# A nanobody against the helical face of a VapC ribonuclease

The binder covered a surface formed mainly by two helices of ribonuclease VapC from unclassified Candidatus Bathyarchaeota. Hydrophobic side chains ran along this surface, bordered by charged residues, neighbouring loops and short stretches of strand. All structures and changes in binding described here came from structure prediction, and none was measured in the lab.

Target sequence: MNQQTMILDSNVLIKLIVNEPNSEKARRRIREVIEENFSLYTIDIALAESLNALWKHVKLHRDLQKREAESAAKDLKELYDSLNVITTRELLDEAVETALTWDITVYDSLYVAAAKKLRATLYTADQKLYNVSKKIVSSELLT

Starting nanobody: DVQLQASGGGSVQAGGSLRLSCVASQNGAFIHRAGWYRQVPGSQRERVALIALLIGLYAGSVEGRFTISRDNAKNSIYLQMNNLKPEDSAVYYCRAQRDVAYWGQGTQVTVSS

The two are predicted to dock like this:
Amino acid sequence: MNQQTMILDSNVLIKLIVNEPNSEKARRRIREVIEENFSLYTIDIALAESLNALWKHVKLHRDLQKREAESAAKDLKELYDSLNVITTRELLDEAVETALTWDITVYDSLYVAAAKKLRATLYTADQKLYNVSKKIVSSELLT
Amino acid sequence: DVQLQASGGGSVQAGGSLRLSCVASQNGAFIHRAGWYRQVPGSQRERVALIALLIGLYAGSVEGRFTISRDNAKNSIYLQMNNLKPEDSAVYYCRAQRDVAYWGQGTQVTVSS
């Protein structure tokens, strides 16, 4: 009885906390995978990436106030703490190989490396990452 | 091992409200999956509410009336039960799952018409 496993990227994490295009779809999909008893993972850099996305909402998109972003950051911490986390150090060799082989950043390759290591599906909202990752690992794009 | 202590049960008339609490003896017990189950004598325990990834999942019979919440700083989960019905009467158990599942001892809820 194989446990199904899913890797969430930072773009998916932020959509679960902040209302963005497709946030409702992301929440619905995550509800489904929780019901199906998936093991849910992310990588250690996803927290920093998600926090930077909050910063962009305040400073670039200007669709969040500072107070709202501080509240969202607290929710992101709680979300991250409720996931299983694989570190960059644990993924290093596979991530470097993947990045150099497929001409993607090391940041993106860490998600692919995690999916390889766990034989997991990578769930991403990033079209560019999906286009590469689907050639390497089981991948799902939030549309 | 992790010990869970449930409280907040009692008797209430239909339409009333109760708030259940469950505290764990170890920090981090409720970080992953945490939930509330209920059991009527002679039946299997049924899941009433589950919280995972900040998402609450509810049995259809309680959706809209019950709300699960988690406070990791207090190492606790809660179940707010509004608009209670006689069919909600049961022993309510809290559950925490990380590597293995841990159960509380239960707290009785009795709803009279």

Numbering is sequential along each chain and follows no antibody scheme. In the starting model, the binder's CDR2 residues Ala52, Leu53, Leu54, Ile55 and Leu57 lay against the helices. In CDR1, His32 met target Ser82, and Arg33 hydrogen-bonded to the backbone of target Ile34 and Phe38. Framework Arg47 and Arg70 formed salt bridges with target Glu35 and Glu78, respectively.

Each variant was made from, and compared with, the parent, meaning the best design up to that point.

## CDR1 and CDR2 along the two helices

L53F/L54T sharply lowered predicted affinity. In the parent, binder Leu53 rested among target Ile34, Leu40, Leu79, Ser82 and Leu83, while Leu54 lay along target Asp75, Glu78 and Leu79. The variant could not be placed reliably. A rigid ring beside a shorter, polar threonine may have suited this surface less well than the leucines.

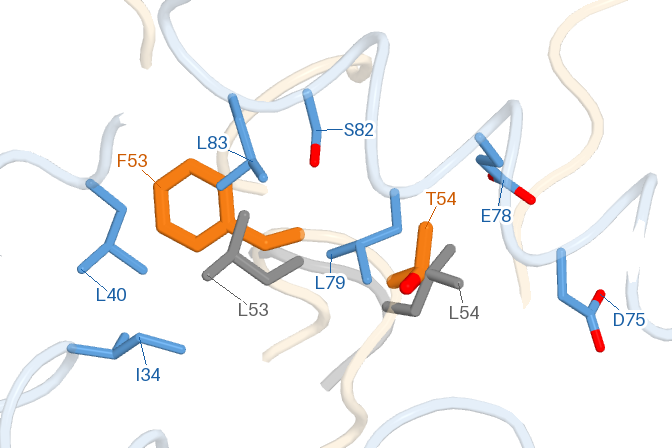
L53F/L54T near target Ile34, Leu40, Glu78 and Leu79, with old side chains in gray, new ones in orange and target residues in blue. Only one of the repeated predictions is pictured each time, with dashes for its possible hydrogen bonds; the discussion ignores those that don't recur across predictions.

R33S/L54I/I55Y/G56L was disfavored by the calculation, and its binding mode was uncertain. Serine probably could not reach the target backbone as binder Arg33 had. The variant also put a larger ring where Ile55 had met target Ile30 and Ile34, so no single cause could be identified.

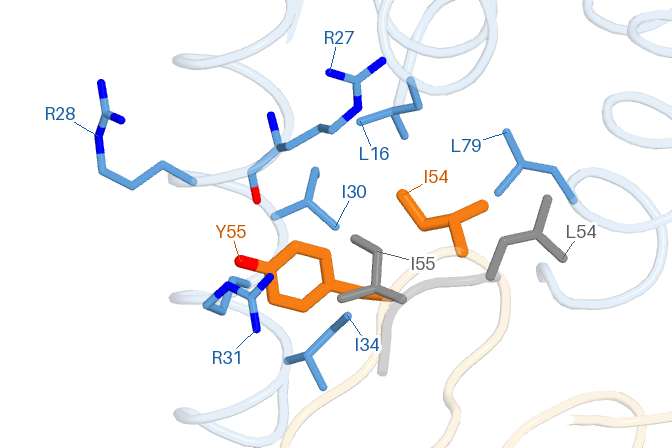
L54I and I55Y, laid onto the parent's pose, near target Ile30, Ile34 and Leu79.

With I31T/R33I/G56Q/L57R, computed binding fell steeply and no dependable arrangement emerged. An isoleucine side chain cannot donate the hydrogen bonds that binder Arg33 had made. Arginine at 57 also brought positive charge to a spot where leucine had touched target Arg31, Ile34 and Glu35, a mixed setting that may not have accommodated it.

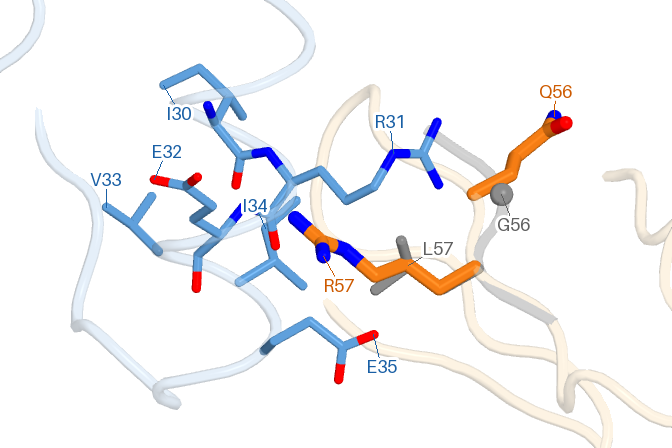
G56Q and L57R, superimposed on the parent's pose, beside target Arg31, Ile34 and Glu35.

I31N/H32I/L54K/I55E was predicted to destabilize the complex greatly. Binder Leu54 and Ile55, which had covered target Leu79, Ile30 and Ile34, both became charged. Burying charge against such residues is usually costly, though the model gave no trustworthy structure in which to check this or assess the CDR1 changes.

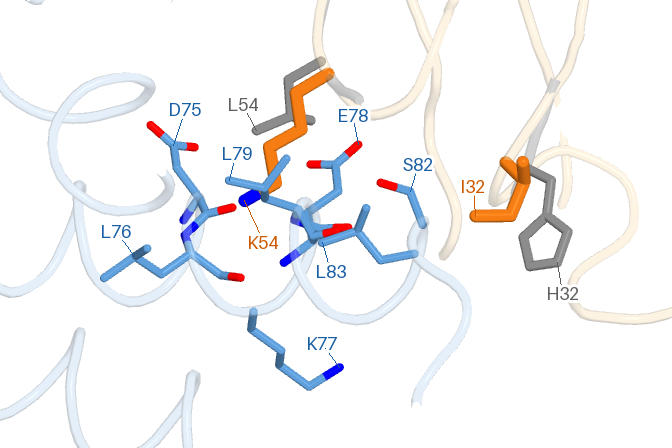
H32I and L54K, overlaid on the parent's pose, with target Asp75, Glu78, Leu79 and Ser82.

Predicted affinity was much lower for I31L/H32N/L53T/L54F, whose position on the target was unresolved. Threonine offered less hydrophobic surface than binder Leu53 had presented to target Leu40, Leu79 and Leu83, and the adjacent phenylalanine may have been too bulky.

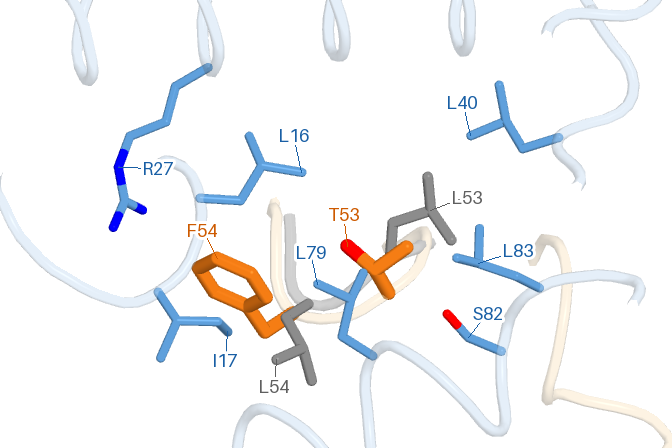
L53T and L54F with target Leu40, Leu79, Ser82 and Leu83.

L50M/L54H/G56R/L57D was expected to reduce affinity substantially. Binder Leu50 and Gly56 had only grazed the target, but Leu54 and Leu57 had made close contacts. Aspartate at 57 may have been unwelcome beside hydrophobic Ile34 and acidic Glu35 of the target, although the predicted complex was too uncertain to tell.

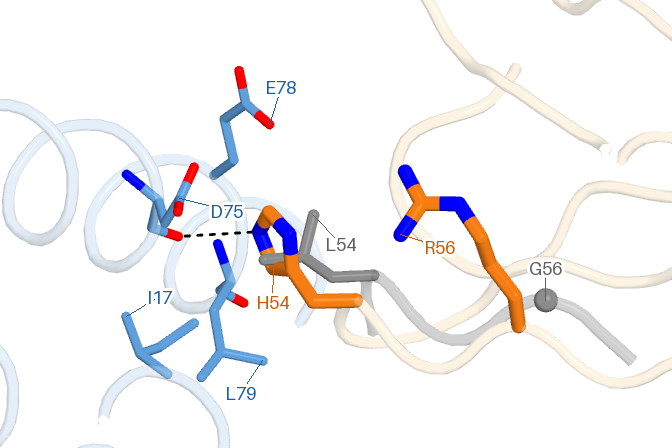
L54H and G56R with target Ile17, Asp75, Glu78 and Leu79.

The calculation strongly disfavored R33T/L53D/L54M/L57G and found no convincing fit. The variant shortened binder Arg33, put an acid at the hydrophobic site of Leu53 and removed the side chain at 57 that had covered target Ile34. Any of these could have contributed.

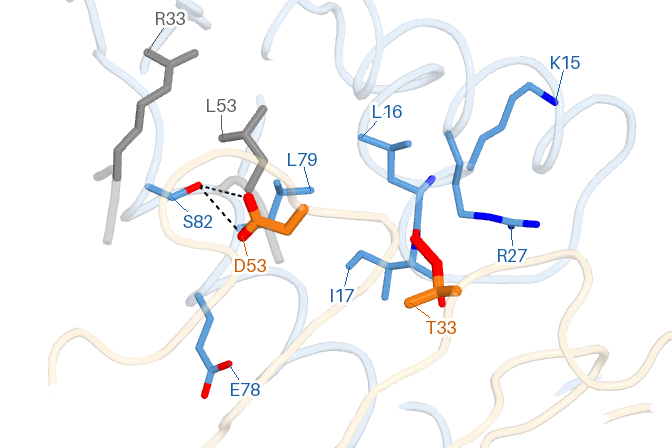
R33T and L53D with target Leu16, Ile17, Leu79 and Ser82.

Computed binding went down with I31S/L50Y, which also lacked a well-defined placement. Binder Ile31 had only brushed target Asp81 and Ser82, and Leu50 had been at the fringe of target Ile34. These light contacts did not explain the loss.

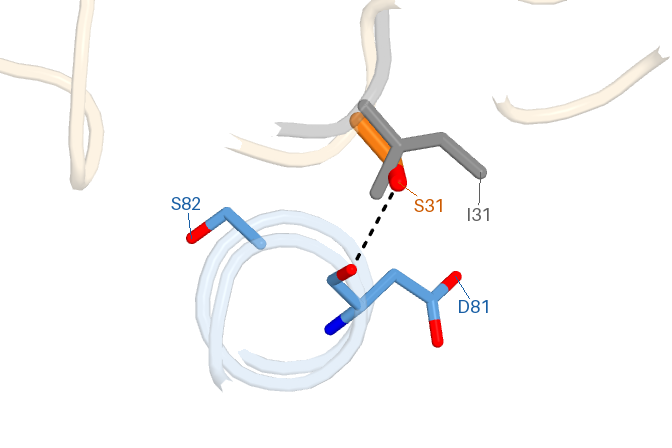
I31S beside target Asp81 and Ser82.

## CDR2 around target Ile34

A52Y/L57F was expected to enhance affinity greatly, and it became the parent. Binder Ala52 had touched only target Ile34. Tyrosine kept that contact, extended to target Ser82 and hydrogen-bonded to its backbone. Phe57 covered the same target residues as the leucine had: Arg31, Ile34 and Glu35.

Elsewhere, the backbone of binder Ile31 gained a hydrogen bond to target Ser82, while His32 eased away from that serine and Leu54 from target Leu79. The rings plausibly covered the surface more fully, but their separate contributions were not established.

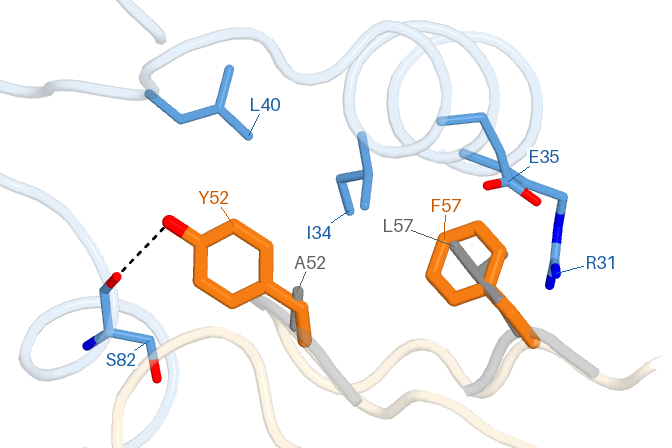
A52Y and L57F against target Arg31, Ile34, Glu35 and Ser82.

Y52I caused a large drop in predicted affinity and left the docking uncertain. This single change showed that position 52 mattered in the new parent. Isoleucine is hydrophobic but lacks tyrosine's reach and hydroxyl, so it probably could not span target Ile34 and Ser82 or bond to the serine's backbone.

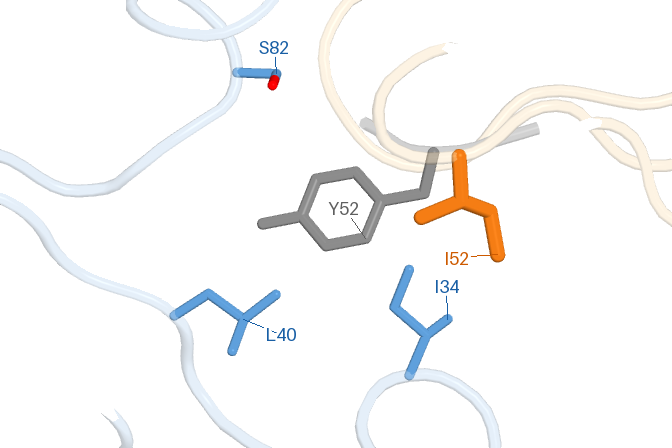
Y52I with target Ile34, Leu40 and Ser82.

## CDR1 and its neighbours near target Ser82

H32F/L50M/G56A/R98K was predicted to stabilize the complex, and all four changes were carried forward. Binder His32 had been only loosely near target Ser82 and Asn84, whereas phenylalanine settled against Ser82 and Leu83. Met50, like the leucine, skimmed target Ile34, and Ala56 retained glycine's backbone hydrogen bond to target Arg31. In CDR3, Lys98 lightly touched target Asn84, where arginine had made no lasting contact. The ring made the most visible difference, but that did not establish it as the cause.

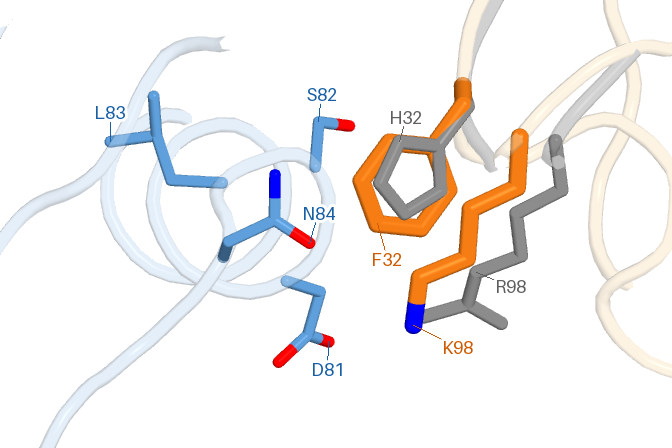
H32F and R98K near target Ser82, Leu83 and Asn84.

I31K/Y52R/L53R/K98R was heavily disfavored by the calculation, and no credible binding mode remained. Arginines replaced binder Tyr52 and Leu53, which had covered the hydrophobic patch around target Ile34. Placing adjacent positive charges there was a likely liability, though the accompanying changes prevented a firm assignment.

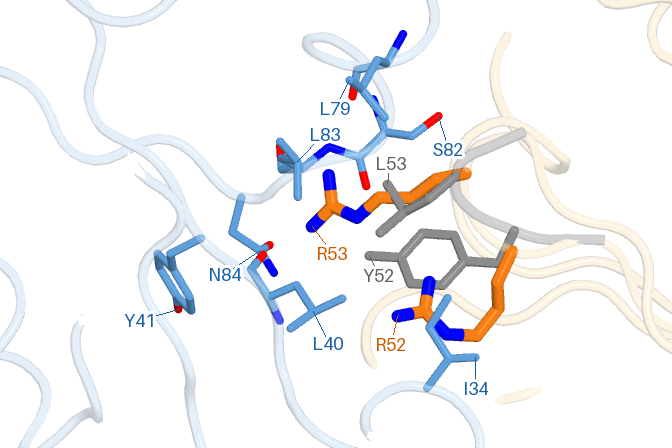
Y52R and L53R, laid onto the parent's pose, among target Ile34, Leu40, Leu79 and Leu83.

F32S left computed binding essentially unchanged, and the parent was retained. Serine gave up the ring's contact with target Leu83 and only grazed Ser82, while binder Arg33 lost its hydrogen bond to the backbone of target Ile34. The tolerance suggested that a ring at 32 was dispensable, which cast doubt on crediting H32F for the earlier gain.

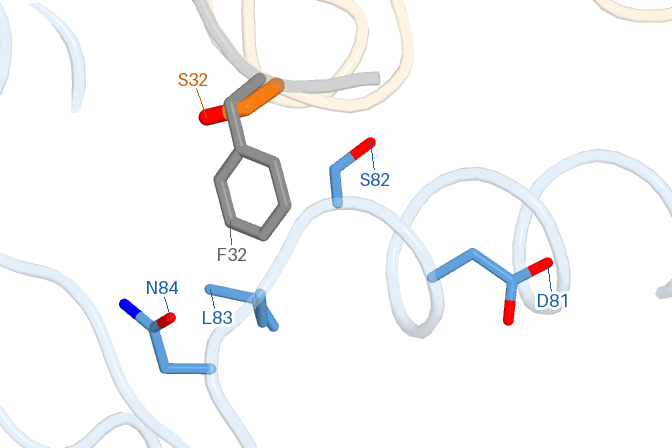
F32S beside target Ser82, Leu83 and Asn84.

Predicted affinity was far lower with R33H. Binder Arg33 had bonded to the backbone of target Ile34 and Phe38, but histidine made no persistent contact. Arginine's length and hydrogen-bond donors probably suited the exposed carbonyls where the helix gave way to a loop. This fitted the poor results of variants carrying serine, isoleucine or threonine here.

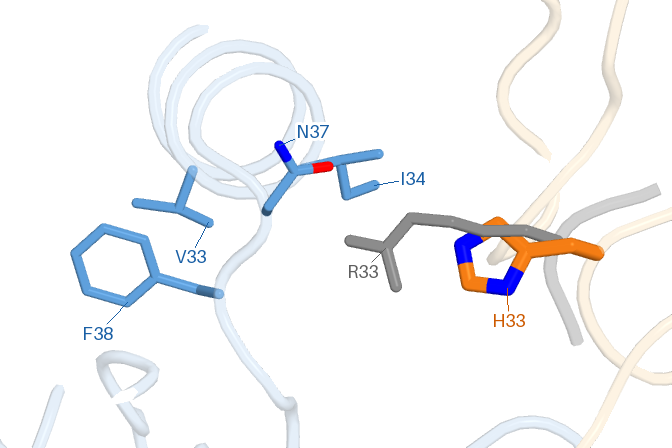
R33H near target Ile34, Asn37 and Phe38.

Computed binding went up with I31N, and this variant became the parent. Asparagine kept the main-chain hydrogen bond that binder Ile31 had made to target Ser82. Its side chain now lay against target Asp81 and bonded to that residue's backbone. Binder Phe32 also gained contact with target Asn84, and Tyr52 with target Leu40.

An amide seemed well suited to this polar edge. The same change had appeared in I31N/H32I/L54K/I55E, where its companions or the different parent may have masked any benefit.

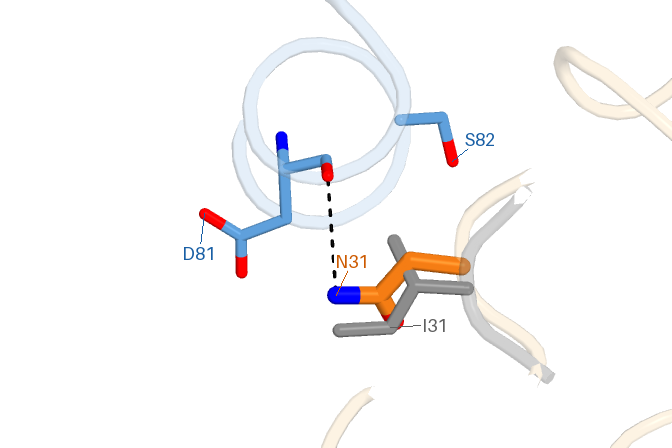
I31N beside target Asp81 and Ser82.

## CDR2 between the helices

L53F, made alone, was expected to reduce affinity and was not kept. Binder Leu53 had contacted target Ile34, Leu40, Leu79, Ser82 and Leu83. The ring kept only Leu79 of these and instead met target Ile17 and Glu78.

Binder Arg33 gained contacts with target Ile34 and Asn37, and Met50 closed on Ile34. However, binder Asn31 lost its backbone bond to target Ser82, and Leu54 left target Asp75. Phenylalanine apparently did not fit the leucine's site, suggesting that shape mattered as well as hydrophobicity.

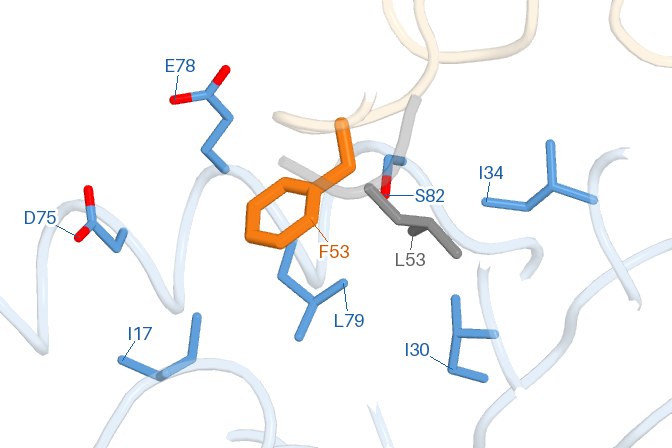
L53F with target Ile17, Ile34, Glu78 and Leu79.

## The resulting interface

The best design carried I31N/H32F/L50M/A52Y/G56A/L57F/R98K. Its predicted affinity was much higher than that of the starting nanobody, and its interface was modelled with confidence.

Final nanobody: DVQLQASGGGSVQAGGSLRLSCVASQNGAFNFRAGWYRQVPGSQRERVAMIYLLIAFYAGSVEGRFTISRDNAKNSIYLQMNNLKPEDSAVYYCRAQKDVAYWGQGTQVTVSS

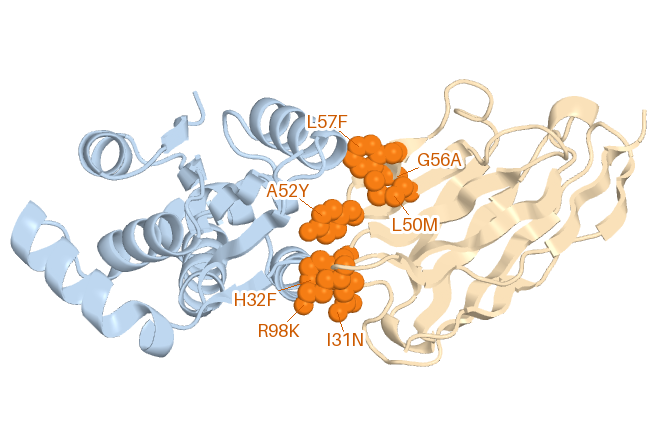
The final complex, with the target in pale blue, the binder in pale orange and side chains that differ from the start as orange spheres.

The predictions favored a hydrophobic CDR2 bordered by hydrogen bonds to the target's backbone. Single changes gave the clearest evidence for four binder positions. Position 53 preferred leucine to phenylalanine in the patch around target Ile34, Leu40, Leu79 and Leu83. Position 52 favored tyrosine, able both to cover that patch and to bond to target Ser82. Position 33 favored arginine, reaching the backbone of target Ile34 and Phe38, and position 31 did better with asparagine beside target Asp81.

Binder Leu54, Ile55 and Phe57 completed the nonpolar cover, although none was tested alone. Framework Arg47 and Arg70 kept their salt bridges to target Glu35 and Glu78, and Asn72 also bonded to Glu78, but these positions were never varied. Position 32 accepted either a ring or a small polar side chain.

The calculations argued against shortening binder Arg33, replacing Tyr52 with a shorter aliphatic residue, or putting a phenyl ring at 53. Every variant that introduced charge within binder positions 52 to 57 was also disfavored, always alongside other changes, so the predictions on balance favored keeping that stretch uncharged and closely fitted to the helices.